A leucine on a strand of the target lies at the center of this site, touched by side chains from two of the binder's loops and flanked by charged residues. The target is a condensation domain-containing protein from Streptomyces, possibly just one domain of it, and the binder is a nanobody. All structures and effects here come from computation, not experiment.

Target sequence: MVSETPPDDYRLLVPRDWFRIDLCQDRWRPQLKLYADRRAAAHRMPSATRAELWKALRNVTEAGVAKGALEIYLRADTAESAVTPVSLLVSLMATGELPDGGADSLAELLAGRHPAATVTRPEHPAGPAVLVTTAESLDLYVEIPGRRGFLHLSFRIPVSGSTGPMGELCRAIGDSLRWSRT

Starting nanobody: DVQLVESGGGLVHPGGSLRLSCAASGRRFSIFAMGWFRQAPGKDREFVAAIFLLVGRTYYADSVQGRFTISRDNDKNSVYLQMNSLKPEDTAVYYCAALVLSEYPRIEENYDYWGRGTQVTVSS

The two are predicted to dock like this:
Amino acid sequence: MVSETPPDDYRLLVPRDWFRIDLCQDRWRPQLKLYADRRAAAHRMPSATRAELWKALRNVTEAGVAKGALEIYLRADTAESAVTPVSLLVSLMATGELPDGGADSLAELLAGRHPAATVTRPEHPAGPAVLVTTAESLDLYVEIPGRRGFLHLSFRIPVSGSTGPMGELCRAIGDSLRWSRT
Amino acid sequence: DVQLVESGGGLVHPGGSLRLSCAASGRRFSIFAMGWFRQAPGKDREFVAAIFLLVGRTYYADSVQGRFTISRDNDKNSVYLQMNSLKPEDTAVYYCAALVLSEYPRIEENYDYWGRGTQVTVSS
């Protein structure tokens, strides 16, 4: 039985080689720029490629921040030629227009909105969950105990994709989600 | 609807502390975040701090970072603002606000419900 007591926070086991940015802090842009610059230097990127990397990272992160995203993690893809990193964006999702605010209703909504995606209801230790999978993305939604809302883990795996070893790592990170109390 | 009642304001010397409280009543289970804003005489209302009610993550304005702490008590449907190391520049009416959609908590226009405010005066 899922606990009805609301948690204070969540925990994820994200490997140390992922770069974390706390989006609740006002100065997340310099941290993202630092990551982008380090990655560009490590791969000796041409200036046009560096600009595209920065634009892509900034756009994803700004869109997340506008919707109340909490944190983002970034990691080099396993494909050595890949310029674009793998990303995890962690967000809260209010249940707004969902009839019962639960995972079954969410799964139906997402299946309707994304007919090309695979929508499933996996077992999850942290509670009722929905997983949306495309070739290049994984989106895990887990109900927050005692609240009308979900934690949303949005993985983007643009080069190596969701079905290979990086996808397996992302699934393992999502499976590590646990609620915590202080 | 949601009703918000602030308390804990008052007069304090520079360097002092105050703790503001905001009690939410009504249909609070739809609240995504709660925050504090303040308005000094003749100035625009400005963001101070916010906390997500679904999880305990927090936001602070640069001017209060390290001095103010926002917290919540879900059992009492309340949020608190602990204000330490108060400065004359902190003098303002402090407003509690509630945000019901998944939106950025620093933006005043995103908040749906507002309290009546409580006066904080920091004076030597």

Numbering runs sequentially along each chain, without an antibody scheme. The leucine is target L92, initially contacted by binder F32 in CDR1 and F52, L54 and V55 in CDR2. CDR2 also reaches target D8 and D9, while CDR3 meets target D26, A66 and A94. Every mutation is in the binder and is made on the best design so far, called the parent sequence.

## Trial 1

Q: What does L53F+G56F+S102P do to the starting design?

A: Predicted binding is much weaker, and no reliable pose emerges. In the parent, the backbones of L53 and G56 in CDR2 hydrogen-bond to target R147 and D8, and S102 in CDR3 bonds to the target's A94 backbone. Added bulk or a rigid proline could disturb these bonds, but the mutations cannot be judged separately.

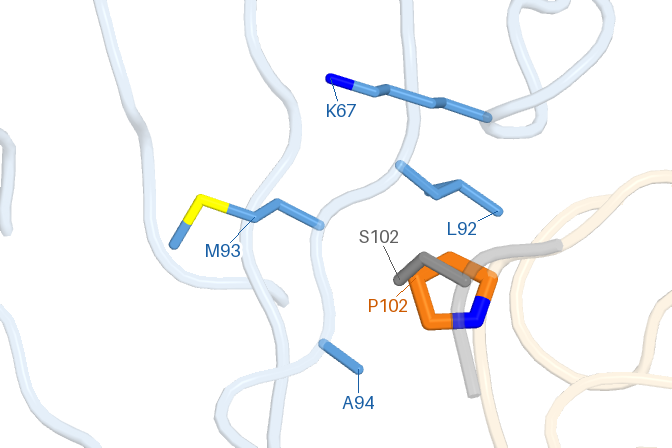
S102P near target L92, M93 and A94, with the old side chain gray, the new one orange and target residues blue. Here and below, any dashes link polar atoms that lie close in one sampled model; the discussion ignores those that don't recur across predictions.

## Trial 2

Q: How does L54S+V100G compare with the parent sequence?

A: The pair is predicted to be about neutral, and the parent stays. L54 in CDR2 lies against target L92, I144, R147 and G149, whereas the smaller serine meets I144 and R148. In CDR3, V100 only grazes target A94, and glycine makes no lasting contact. Neither original side chain appears essential.

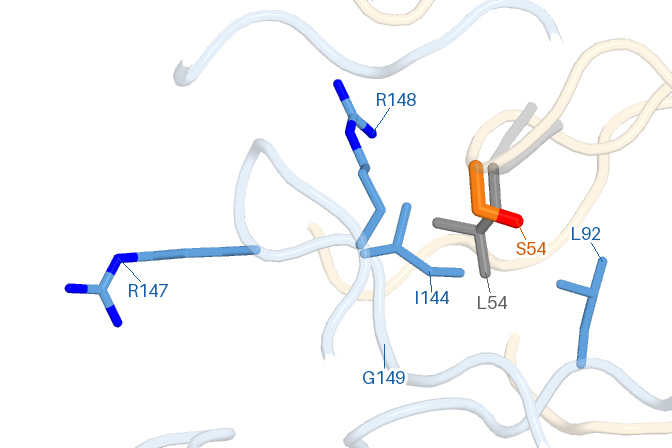
L54S with target L92, I144, R147, R148 and G149.

## Trial 3

Q: What is the effect of F32Y+L53E+V100T?

A: It comes out behind in the prediction. Y32 keeps the contact with target L92, and T100 has no steady partner. E53 retains the backbone bond to target R147 and adds packing and a salt bridge there, while binder F52 loses target G68. A new salt bridge does not guarantee a better design.

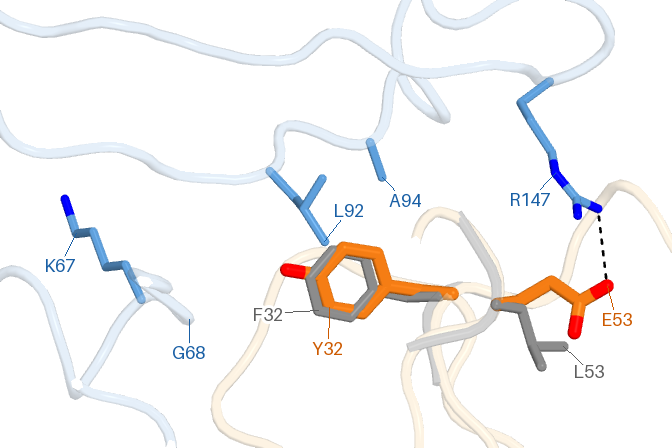
F32Y and L53E with target G68, L92, A94 and R147.

## Trial 4

Q: How does Y104I fare in CDR3?

A: It is predicted to bind worse. Y104 rests against target V65 and A66 in a helix and shares a backbone-to-backbone hydrogen bond with A66. The variant cannot be placed with confidence. Isoleucine branches close to the backbone, which might hinder that bond.

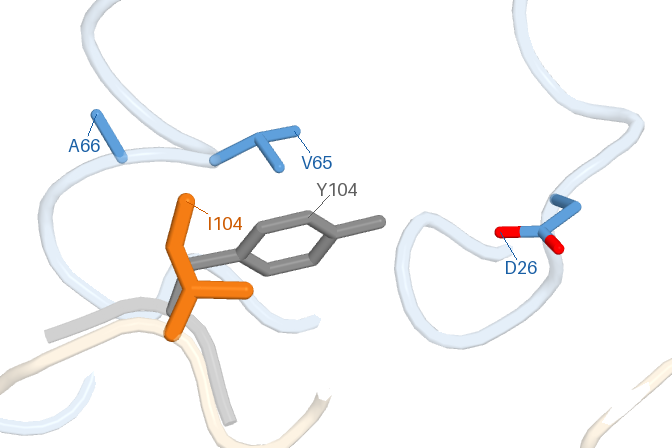
Y104I with target D26, V65 and A66.

## Trial 5

Q: What happens with V55N in CDR2?

A: This mutation is predicted to be strongly deleterious. V55 sits against target D9 and L92, and with asparagine the pose becomes uncertain. A polar amide is probably a poor substitute for a hydrocarbon side chain beside that leucine.

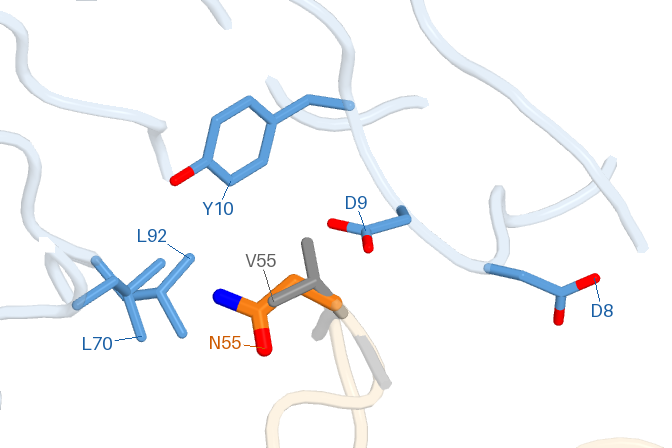
V55N, laid onto the parent's pose, with target D9, Y10, L70 and L92.

## Trial 6

Q: Where does L53F+Y104L stand against the parent sequence?

A: It falls far behind in the prediction and has no dependable pose. Both original residues hydrogen-bond through their backbones, L53 to target R147 and Y104 to target A66. Phenylalanine at 53 has now appeared in two losing combinations, but it is not tested alone, so either mutation could be responsible.

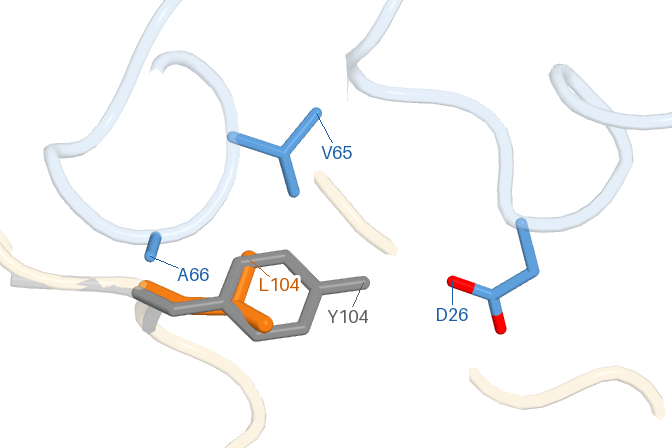
Y104L with target D26, V65 and A66.

## Trial 7

Q: What follows from F52I+L53K+S102F?

A: Predicted binding is far weaker, with no trustworthy placement. The F52 ring in CDR2 covers target G68, L70 and L92, which isoleucine may do less well. Lysine at 53 would bring positive charge near target R147, and phenylalanine cannot make the side-chain hydrogen bond that S102 offers target A94. Any of these might contribute.

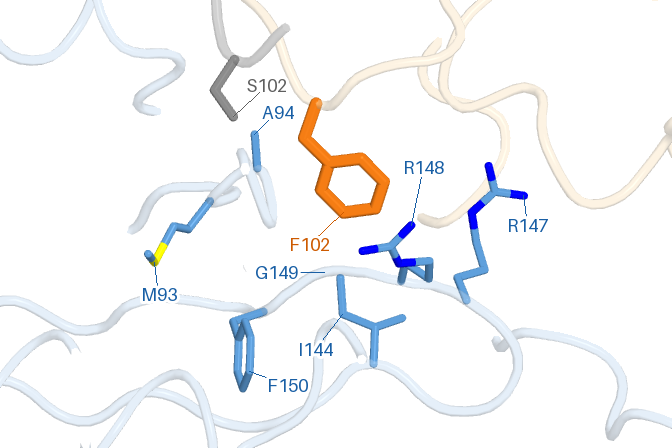
S102F with target M93, A94, I144, R147 and R148.

## Trial 8

Q: What does G56A do in CDR2?

A: It is predicted to bind much better and becomes the parent sequence. A56 keeps the backbone-to-backbone bond with target D8. Elsewhere, binder L53 and R72 lose hydrogen bonds to target R147 and P7, and V55 leaves target D9, so the contacts do not explain the gain. Alanine may steady the loop by restricting its backbone while adding little bulk.

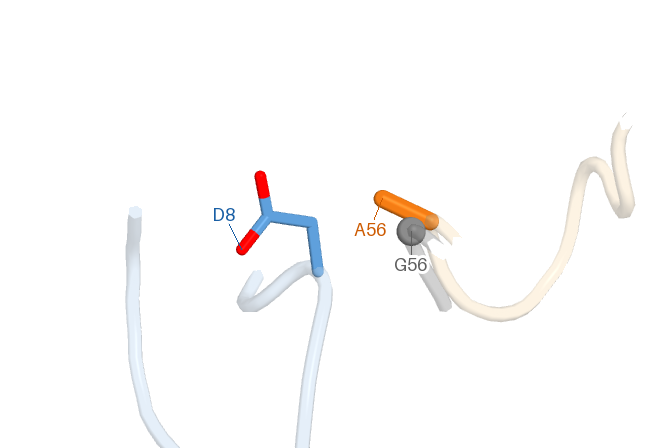
G56A with target D8.

## Trial 9

Q: How does L53R+A56L+E103R perform?

A: It is predicted to bind far worse, and its pose is unresolved. L53 only brushes target R147, A56 bonds to target D8, and E103 in CDR3 skims target A66, K67 and G68. The arginines could be repelled by R147 and K67, or leucine could crowd position 56. The trial cannot distinguish these explanations.

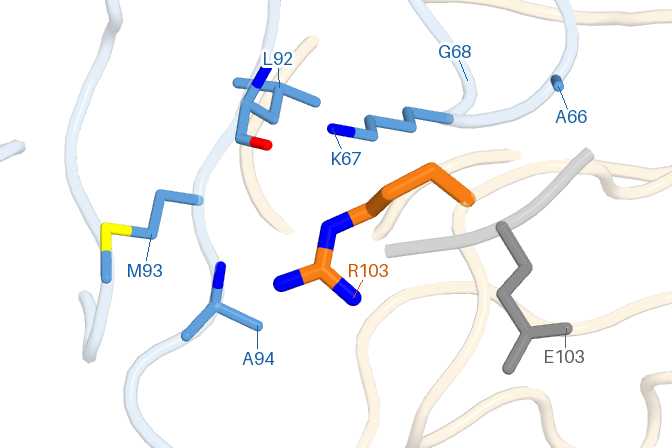
E103R, laid onto the parent's pose, with target A66, K67 and G68.

## Trial 10

Q: What is the outcome of V55I+S102E?

A: The pair comes out ahead in the prediction and is carried forward with A56. In this parent, V55 contacts target L92, while isoleucine also reaches D8, D9, Y10 and I144, plausibly filling the space better. S102 has only faint contacts by now, whereas E102 lies against target M93 and A94 and hydrogen-bonds to the A94 backbone. Either mutation, or both, may account for the gain.

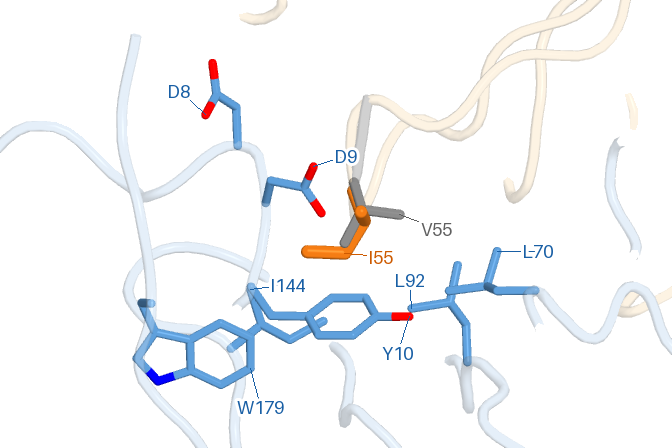
V55I with target D8, D9, Y10, L92 and I144.

## Trial 11

Q: How does E103L affect the design?

A: It is predicted to be highly deleterious. Leucine presses against target K67 and G68, which glutamate only skims. Meanwhile, binder F32 shifts from target L92 to A94, and binder L54 loses target G149. That rearrangement, or the loss of negative charge near K67, may outweigh the added packing in this parent.

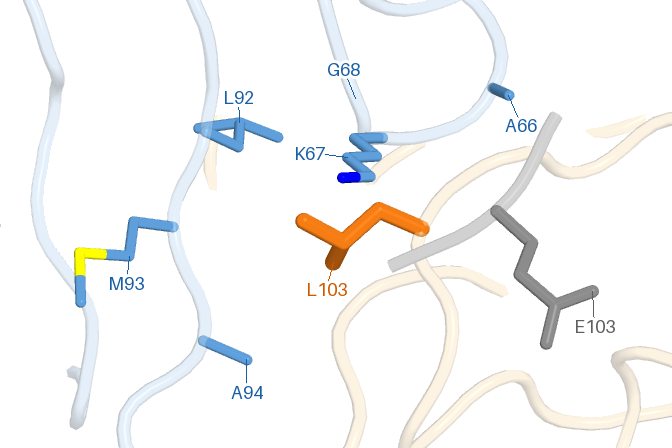
E103L with target A66, K67, G68 and L92.

## Trial 12

Q: What comes of S30N+R106Y?

A: Predicted binding is much weaker. R106 in CDR3 hydrogen-bonds to the target's C24 backbone and lies along D26, while tyrosine hardly reaches D26. In CDR1, S30 grazes target A94 and G96, and asparagine has no stable contact. Losing arginine beside an acidic loop seems the likelier cause, though it is not isolated.

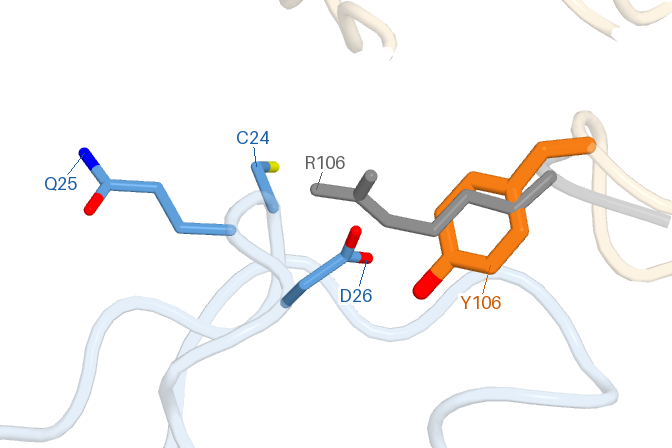
R106Y with target C24, Q25 and D26.

## Trial 13

Q: What does R57N mean for the interface?

A: The variant comes out far behind in the prediction and lacks a convincing pose. R57 in CDR2 forms a salt bridge with target D9, hydrogen-bonds to Y10 and lies against Y10 and L70. Short, neutral asparagine probably cannot replace this combination of reach and charge, even though it avoids repulsion from nearby target R20.

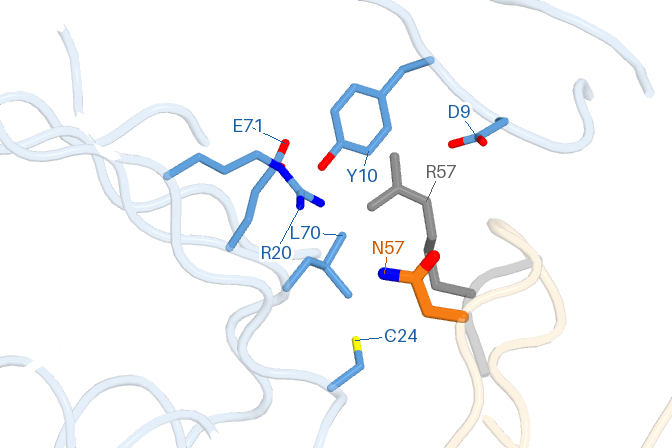
R57N with target D9, Y10, R20 and L70.

## Trial 14

Q: How does P105T turn out in CDR3?

A: It is predicted to bind much worse, with no credible pose. P105 has no steady contact with the target, so direct interactions offer no explanation. Its ring may hold the loop in a shape that presents the neighboring Y104 and R106.

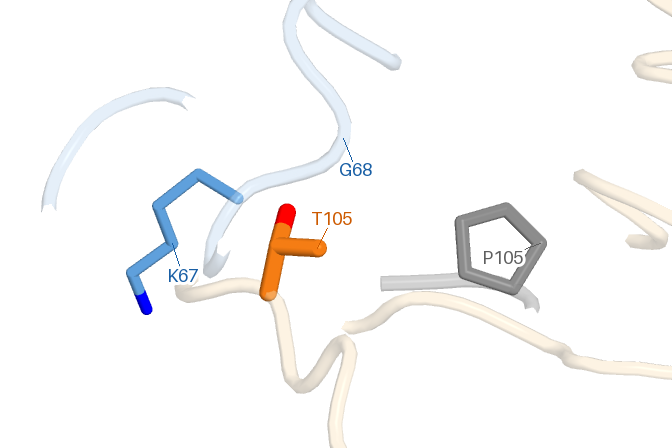
P105T, laid onto the parent's pose, with target K67 and G68.

## Trial 15

Q: What does F29L+S30R+R57L yield?

A: The combination is predicted to be strongly deleterious, and its placement is uncertain. F29 and S30 in CDR1 touch the target only lightly, around R148 and A94. Leucine at 57 cannot form the salt bridge to target D9 or the side-chain bond to Y10. This agrees with R57N, although the CDR1 mutations may also contribute.

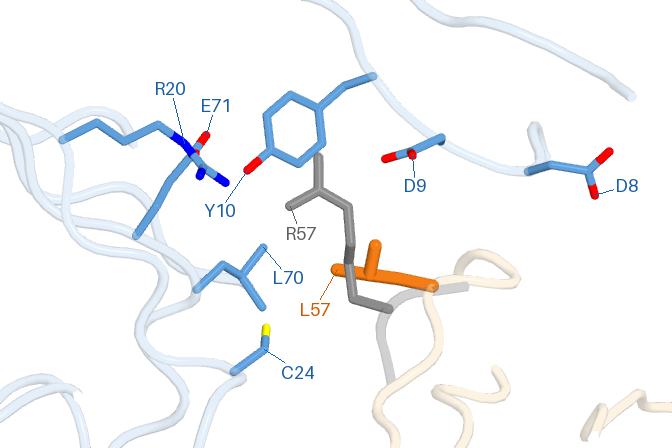
R57L with target D9, Y10, R20 and L70.

## Trial 16

Q: How does F52H+E103L+Y104D compare?

A: It is predicted to bind better and becomes the parent sequence. H52 keeps target L70 and L92 but loses G68. L103, like glutamate, only skims target A66 to G68. D104 preserves the contacts with target V65 and A66, including the backbone bond. Binder R106 moves its hydrogen bond from target C24 to L23.

These contacts do not clearly explain the gain. E103L alone is predicted to be deleterious on the same parent, so its partners apparently compensate. Perhaps D104 restores the loop's negative charge near target K67.

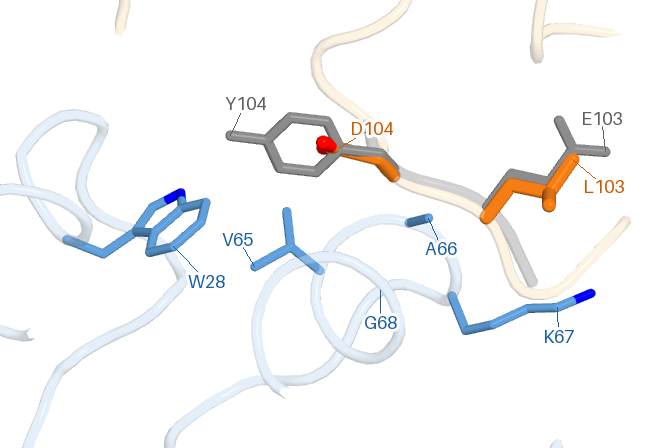
Y104D and E103L with target V65, A66, K67 and G68.

## What the target wants

The best design carries F52H+V55I+G56A+S102E+E103L+Y104D. It comes out far ahead of the start in the prediction, with a confidently modelled interface.

Final sequence: DVQLVESGGGLVHPGGSLRLSCAASGRRFSIFAMGWFRQAPGKDREFVAAIHLLIARTYYADSVQGRFTISRDNDKNSVYLQMNSLKPEDTAVYYCAALVLELDPRIEENYDYWGRGTQVTVSS

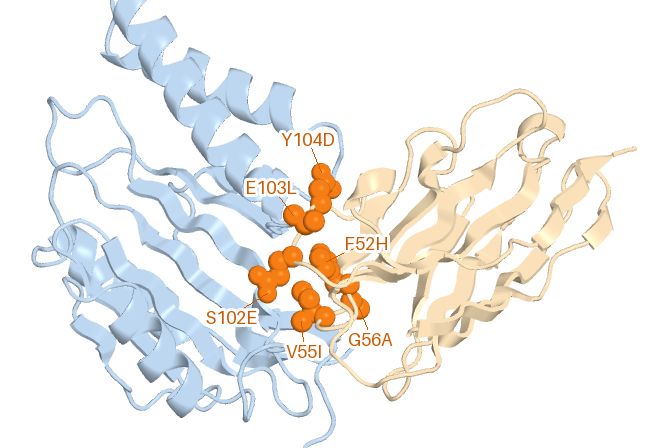
The final complex, with the target pale blue, the binder pale orange and side chains that differ from the start as orange spheres.

The predictions favor covering target L92 with rings at binder positions 32 and 52 and a branched hydrophobic residue at 55, while 54 appears more tolerant. They favor small alanine at 56, whose backbone pairs with target D8, and arginine at 57 for target D9 and Y10.

In CDR3, they favor proline at 105 and, on less direct evidence, a hydrogen-bonding side chain at 102 near target A94 and arginine at 106 near target D26. Tyrosine or aspartate at 104 maintains the backbone bond to target A66.

The changes to avoid are asparagine at 55, isoleucine at 104, threonine at 105, neutral replacements for R57, and E103L by itself. Bulky residues at 56, replacements for L53, and proline or phenylalanine at 102 appear only in losing combinations, so they call for caution without being individually ruled out.